Tuning a nanobody against a Rap1a immunity protein

The target is a Rap1a immunity protein domain-containing protein from Granulicella tundricola: MAQTSGLGLYQSCQLTTKPENSLSENDHLRYVTCVVFVTAITMGYEMGTKTRCVAAGTTNTQLGIIVYKYLDDHPEMLNLDPGTLTIRAVRQAFPCPVKH

The starting binder is a nanobody of 118 residues: QVKLEESGGGLVQAGGSLRLSCAASGSISSLDSIGWFRQAPGKEREFVADIFWSSGRAYYADSVKGRFTIYRDNYKNTVYLQMNSLKPEDTAVYYCNALQVSLFSDYWGQGTQVTVSS

The site combines helical target residues, including Y45, T49, E76, M77, T84, I87, R88 and R91, with loop residues H74 and P95 to V98. The nanobody initially meets it through CDR2, CDR3 and part of its framework. Numbering runs sequentially along each chain, without an antibody scheme. All structures and binding effects here are computed, and none is measured.

Each step tests one or more swaps on the best design so far, the incumbent. Swaps are always in the binder.

Step 1. D50→P replaces a CDR2 aspartate that forms a salt bridge with the target's R88. The swap is predicted to be severely damaging, and no reliable bound structure emerges. Proline removes both the negative charge and a backbone NH, so it may upset the local fold as well as the ion pair.

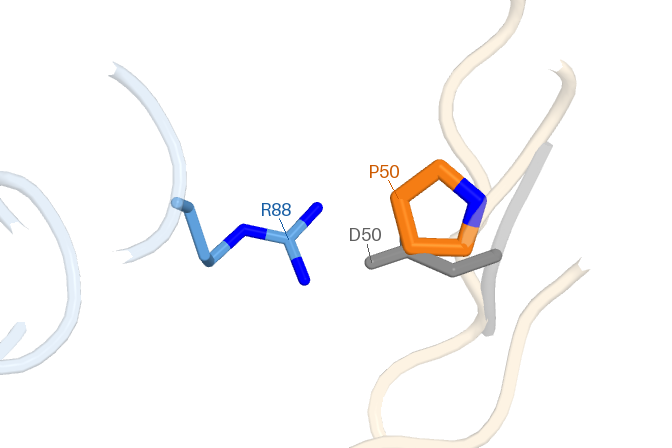
D50→P is laid onto the earlier pose near target R88, with the old side chain gray, the new one orange and the target's residues blue. The close-ups each come from a single predicted structure, whose polar contacts are dashed; a bond that most other predictions lack is treated as absent in the text.

Step 2. F52→L shrinks a CDR2 residue that rests against target M77, L80 and R88. This is predicted to be advantageous, and the variant becomes the incumbent. Leucine only grazes those residues, but binder D32 now packs against and hydrogen-bonds to target T84, and binder R45 bonds to the backbone of target C96. Removing the ring may let the rest of the nanobody settle better.

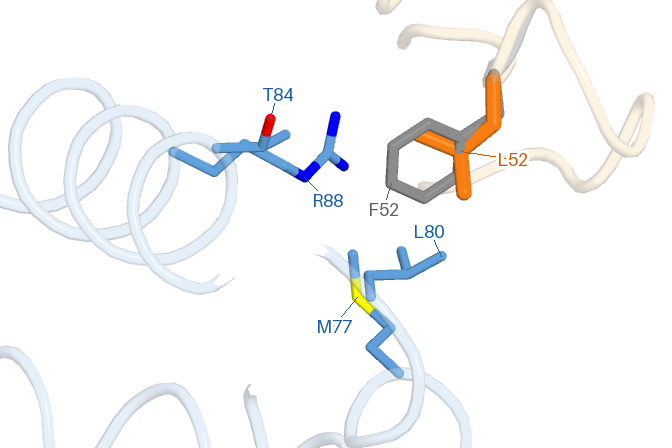
F52→L is shown with target M77, L80, T84 and R88.

Step 3. S105→L enlarges a CDR3 serine that just brushes target T49. The change is predicted to be damaging and is dropped. Leucine packs against target G48, but binder D32 loses target T84 and binder E44 loses target P95. The added bulk perhaps nudges the nanobody out of position.

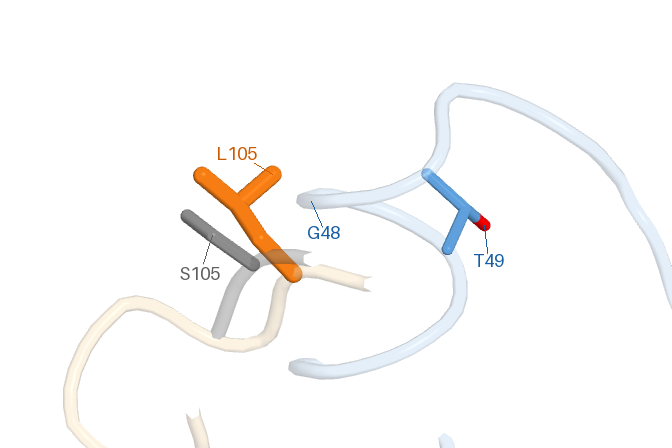
S105→L is shown with target G48 and T49.

Step 4. S105→T adds a methyl group to the same serine beside target T49. It is predicted to be tolerated, with no clear gain, so the incumbent stays. Threonine lightly touches target Y45, G48 and T49, and a small polar residue seems sufficient here. Binder D32 again lets go of target T84, so that loss alone is unlikely to explain the leucine result.

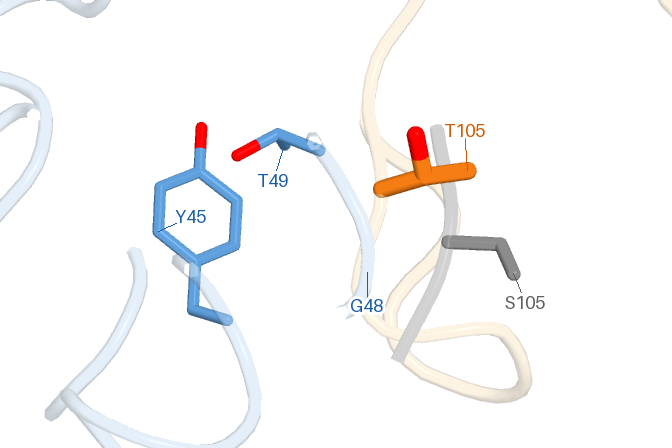
S105→T is shown with target Y45, G48 and T49.

Step 5. N97→E puts a negative charge on a CDR3 position that hydrogen-bonds to target R91. The swap is predicted to be damaging and is not kept. Glutamate does form a salt bridge with R91, and binder D106 gains packing on target T49, but binder R45 loses its bond to target C96. The longer, charged side chain may cost more to accommodate than the ion pair repays.

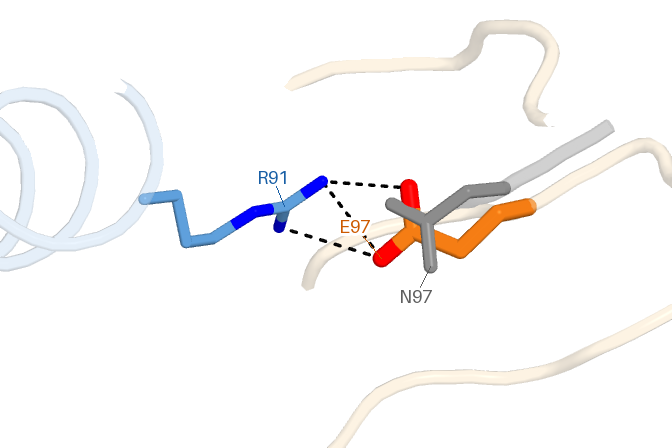
N97→E is shown with target R91.

Step 6. Y59→V, F104→M and D106→N arrive together. In CDR2, Y59 lies against target H74 and M77 and hydrogen-bonds to E76. In CDR3, F104 covers target I41, G44 and Y45, while D106 hydrogen-bonds to that same tyrosine. The trio is predicted to be advantageous and gives a new incumbent. V59 makes only light contact. M104 packs on target G44, Y45 and I87 and forms a backbone-to-backbone hydrogen bond with T49, while N106 keeps the bond to Y45 and adds packing. Elsewhere, binder D50 pairs with target R91, and binder F37 and R45 replace E44 against target P95, though binder D32 loses its hold on target T84. Flexible methionine may suit the helical surface, but no single swap can take the credit.

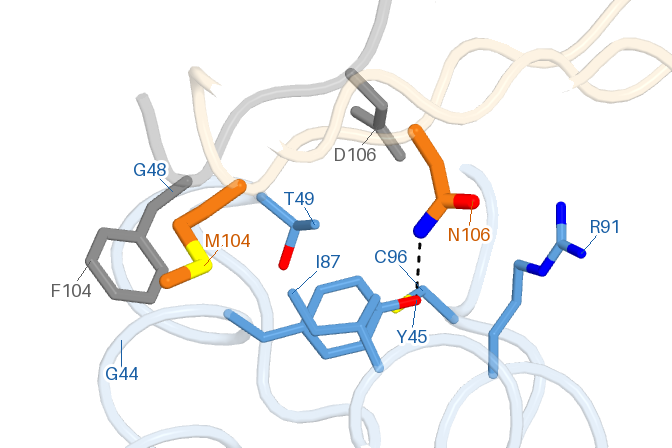
F104→M and D106→N are shown with target G44, Y45, G48, T49, I87, R91 and C96.

Step 7. L99→I rearranges a CDR3 side chain that packs against target I87 and R91. Modest as it looks, the swap is predicted to be highly damaging, leaving no dependable pose. Isoleucine is just as greasy but branches closer to the backbone, which suggests that shape matters here.

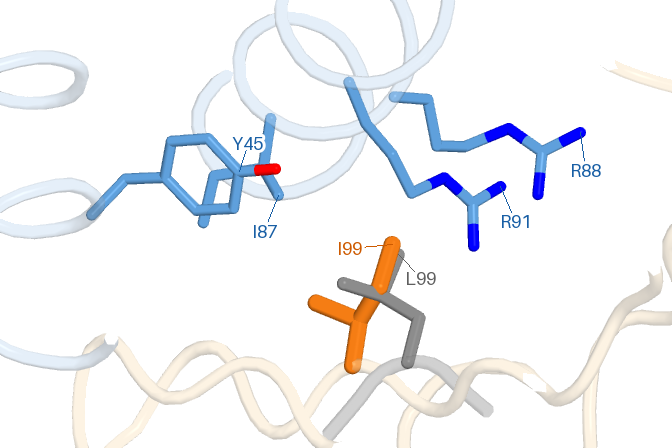
L99→I is shown with target Y45, I87, R88 and R91.

Step 8. D32→T alters a CDR1 aspartate that now only skims target T84. The result is predicted to be severely damaging, and the complex cannot be modelled with confidence. So slight a contact does not explain this. The aspartate may support its own loop or complement the nearby target arginines.

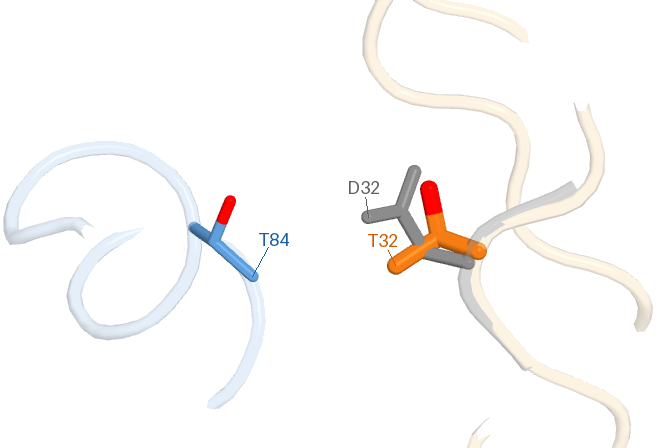
D32→T is laid onto the earlier pose near target T84.

Step 9. L52→I revisits the CDR2 position in loose contact with target M77, L80 and R88. This swap is predicted to be advantageous and joins the incumbent. Isoleucine packs against R88. Binder R57 gains a salt bridge with target E76, binder V59 settles on target H74, and binder N97 adds a backbone hydrogen bond to target R91. The salt bridge to R88 now comes from binder D32 instead of D50. A compact, branched side chain probably fits the arginine's hydrocarbon stem while leaving its neighbors room.

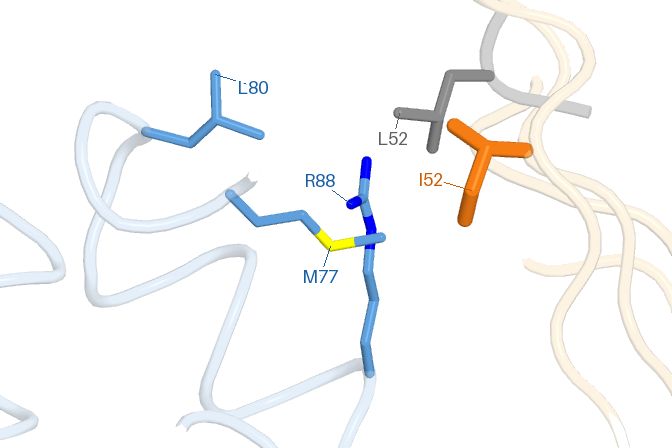
L52→I is shown with target M77, L80 and R88.

Step 10. D32→Y, G35→F and A98→L enlarge two CDR1 residues and one in CDR3. D32 pairs with target R88, while G35 and A98 sit at the edge of contact with target R91. Together they are predicted to be heavily damaging, with no trustworthy complex. Lost charge and crowding are both plausible causes, and this step cannot separate them.

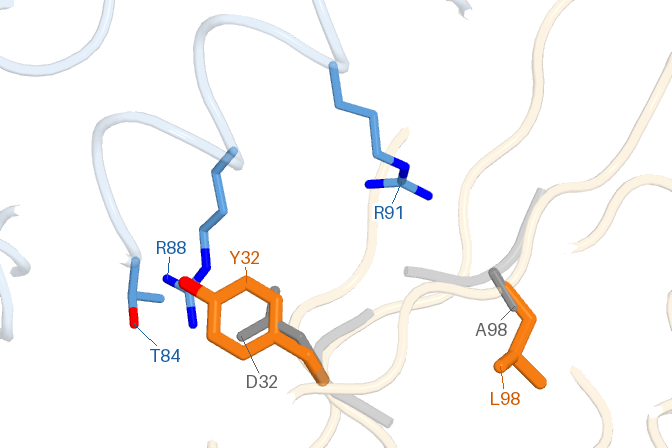
D32→Y and A98→L are laid onto the earlier pose near target T84, R88 and R91.

Step 11. L99→V, S105→A and N106→D all fall in CDR3. L99 packs on target I87, R88 and R91, S105 brushes target G48 and T49, and N106 bonds to target Y45 and leans on C96. The combination is predicted to be strongly damaging. Valine hardly reaches target Y45 and R91, alanine grazes T49, and aspartate keeps the Y45 bond but packs on T49. Binder D32, S33 and F37 lose their links to target R88, R91 and P95 respectively, although binder D50 regains R88. Weaker packing at position 99 is a likely contributor, but the other swaps may share the blame.

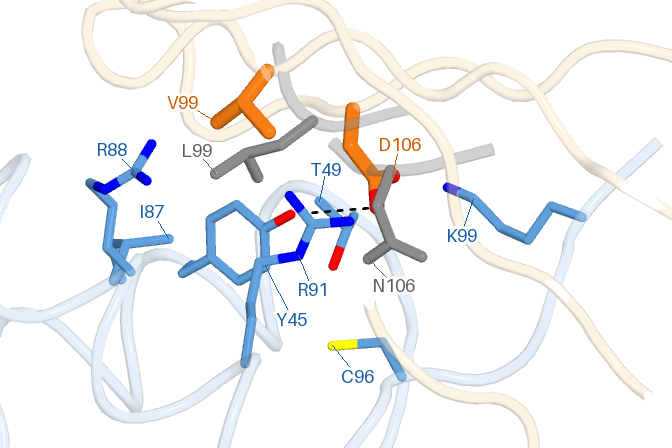
L99→V and N106→D are shown with target Y45, T49, I87, R88, R91 and C96.

Step 12. L99→K, L103→I and S105→D also change CDR3. L99 sits against target I87, R88 and R91, L103 grazes target G48, and S105 grazes G48 and T49. This set is predicted to be severely damaging and yields no credible pose. Lysine would bring positive charge close to the arginines, an unpromising match, though its effect is not isolated.

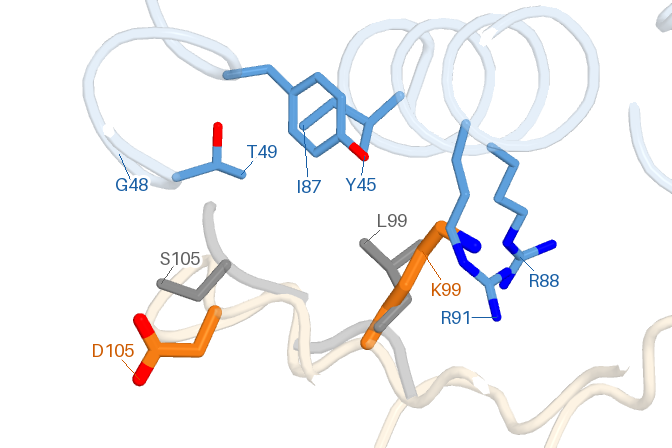
L99→K and S105→D are laid onto the earlier pose near target Y45, G48, T49, I87, R88 and R91.

Step 13. G35→F is now tested alone, at the CDR1 glycine just within reach of target R91. It is predicted to be highly damaging, with no reliable placement of the binder. There is probably no room for a ring here. This swap could have been enough to sink step 10, although that does not clear its companions.

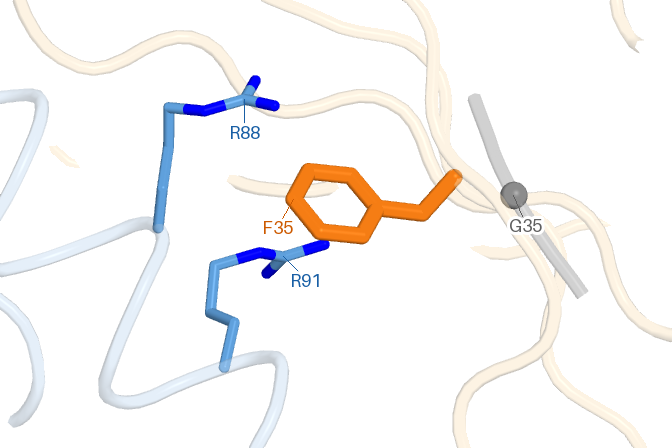
G35→F is shown with target R88 and R91.

Step 14. D32→M exchanges the aspartate paired with target R88 for an uncharged, flexible side chain. The swap is predicted to be severely damaging, and again no convincing complex forms. Losing the salt bridge may contribute, but threonine fails in step 8 without that bridge at stake, so aspartate likely has a wider role.

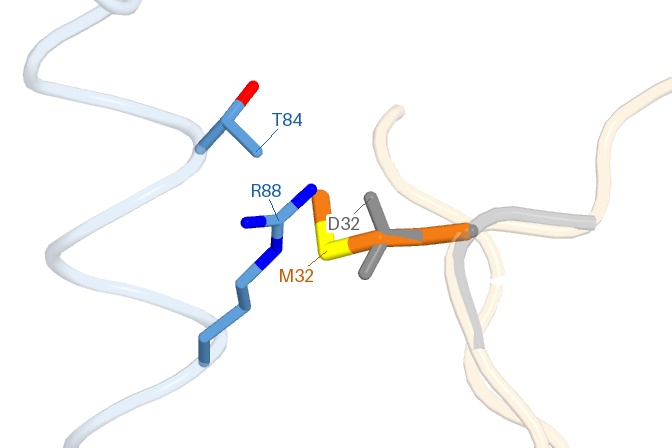
D32→M is laid onto the earlier pose near target T84 and R88.

Step 15. L99→D places an acid where leucine packs on target I87, R88 and R91. The effect is predicted to be strongly damaging. Aspartate forms a salt bridge with R91 and a hydrogen bond to target Y45, and packs on both, but gives up I87 and R88. Binder D32, S33 and F37 lose the same partners as in step 11. New polar bonds apparently cannot replace leucine's hydrophobic fit.

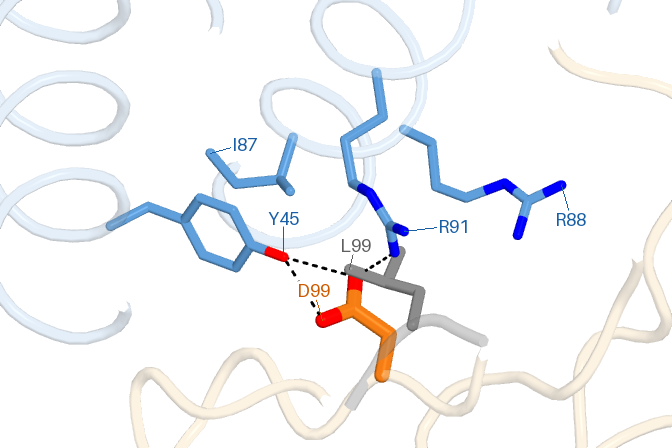
L99→D is shown with target Y45, I87, R88 and R91.

Step 16. N97→M replaces the asparagine that hydrogen-bonds to target R91 through both side chain and backbone. This is predicted to be severely damaging, leaving no dependable bound structure. Methionine and the earlier glutamate are both longer and both lack the amide, so a short, neutral, polar side chain seems the best fit.

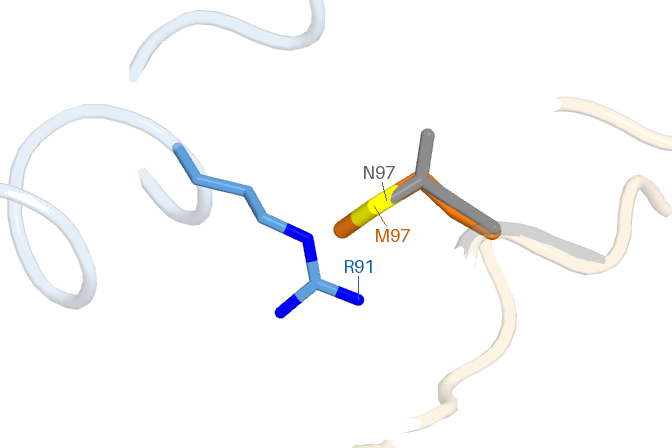
N97→M is laid onto the earlier pose near target R91.

The best design overall is the incumbent from step 9, which carries F52→I, Y59→V, F104→M and D106→N. It is predicted to bind far better than the start, with a confidently modelled interface.

Its sequence is: QVKLEESGGGLVQAGGSLRLSCAASGSISSLDSIGWFRQAPGKEREFVADIIWSSGRAVYADSVKGRFTIYRDNYKNTVYLQMNSLKPEDTAVYYCNALQVSLMSNYWGQGTQVTVSS

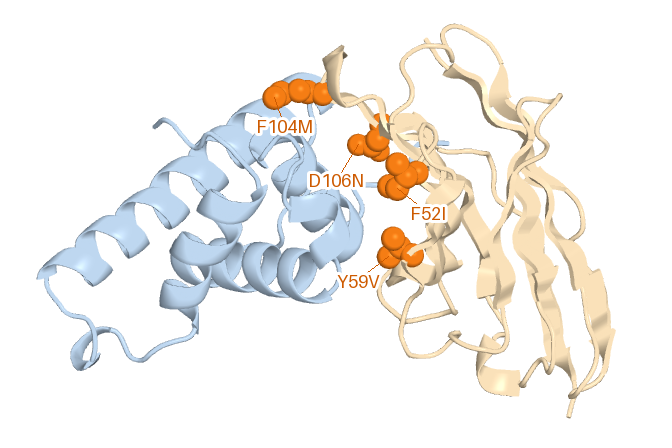
The final complex shows the target in pale blue and the binder in pale orange, with side chains that differ from the start as orange spheres.

The predictions favor a binder organized around the target's R88 and R91, meeting their charged tips with polar groups and their stems with well-shaped hydrocarbon. For the tips, that means aspartate at binder 32 and 50, with S33 and N97 supplying hydrogen bonds. For the stems, it means isoleucine at binder 52 and leucine at 99, which also covers target I87 alongside binder V101.

Around that center, the favored design sets binder M104 and N106 against target Y45, and binder R57 and V59 against target E76 and H74, though the swaps at 59, 104 and 106 are supported only as a group. Framework residues F37, R45 and W108 pack against the target's P95 to V98 loop.

The predictions argue against bulk at binder 35 and 105, proline at 50, and replacing D32, N97 or L99. They also discourage adding acids just because an arginine is near: at both 97 and 99, the new salt bridge forms and the design is still predicted to be worse.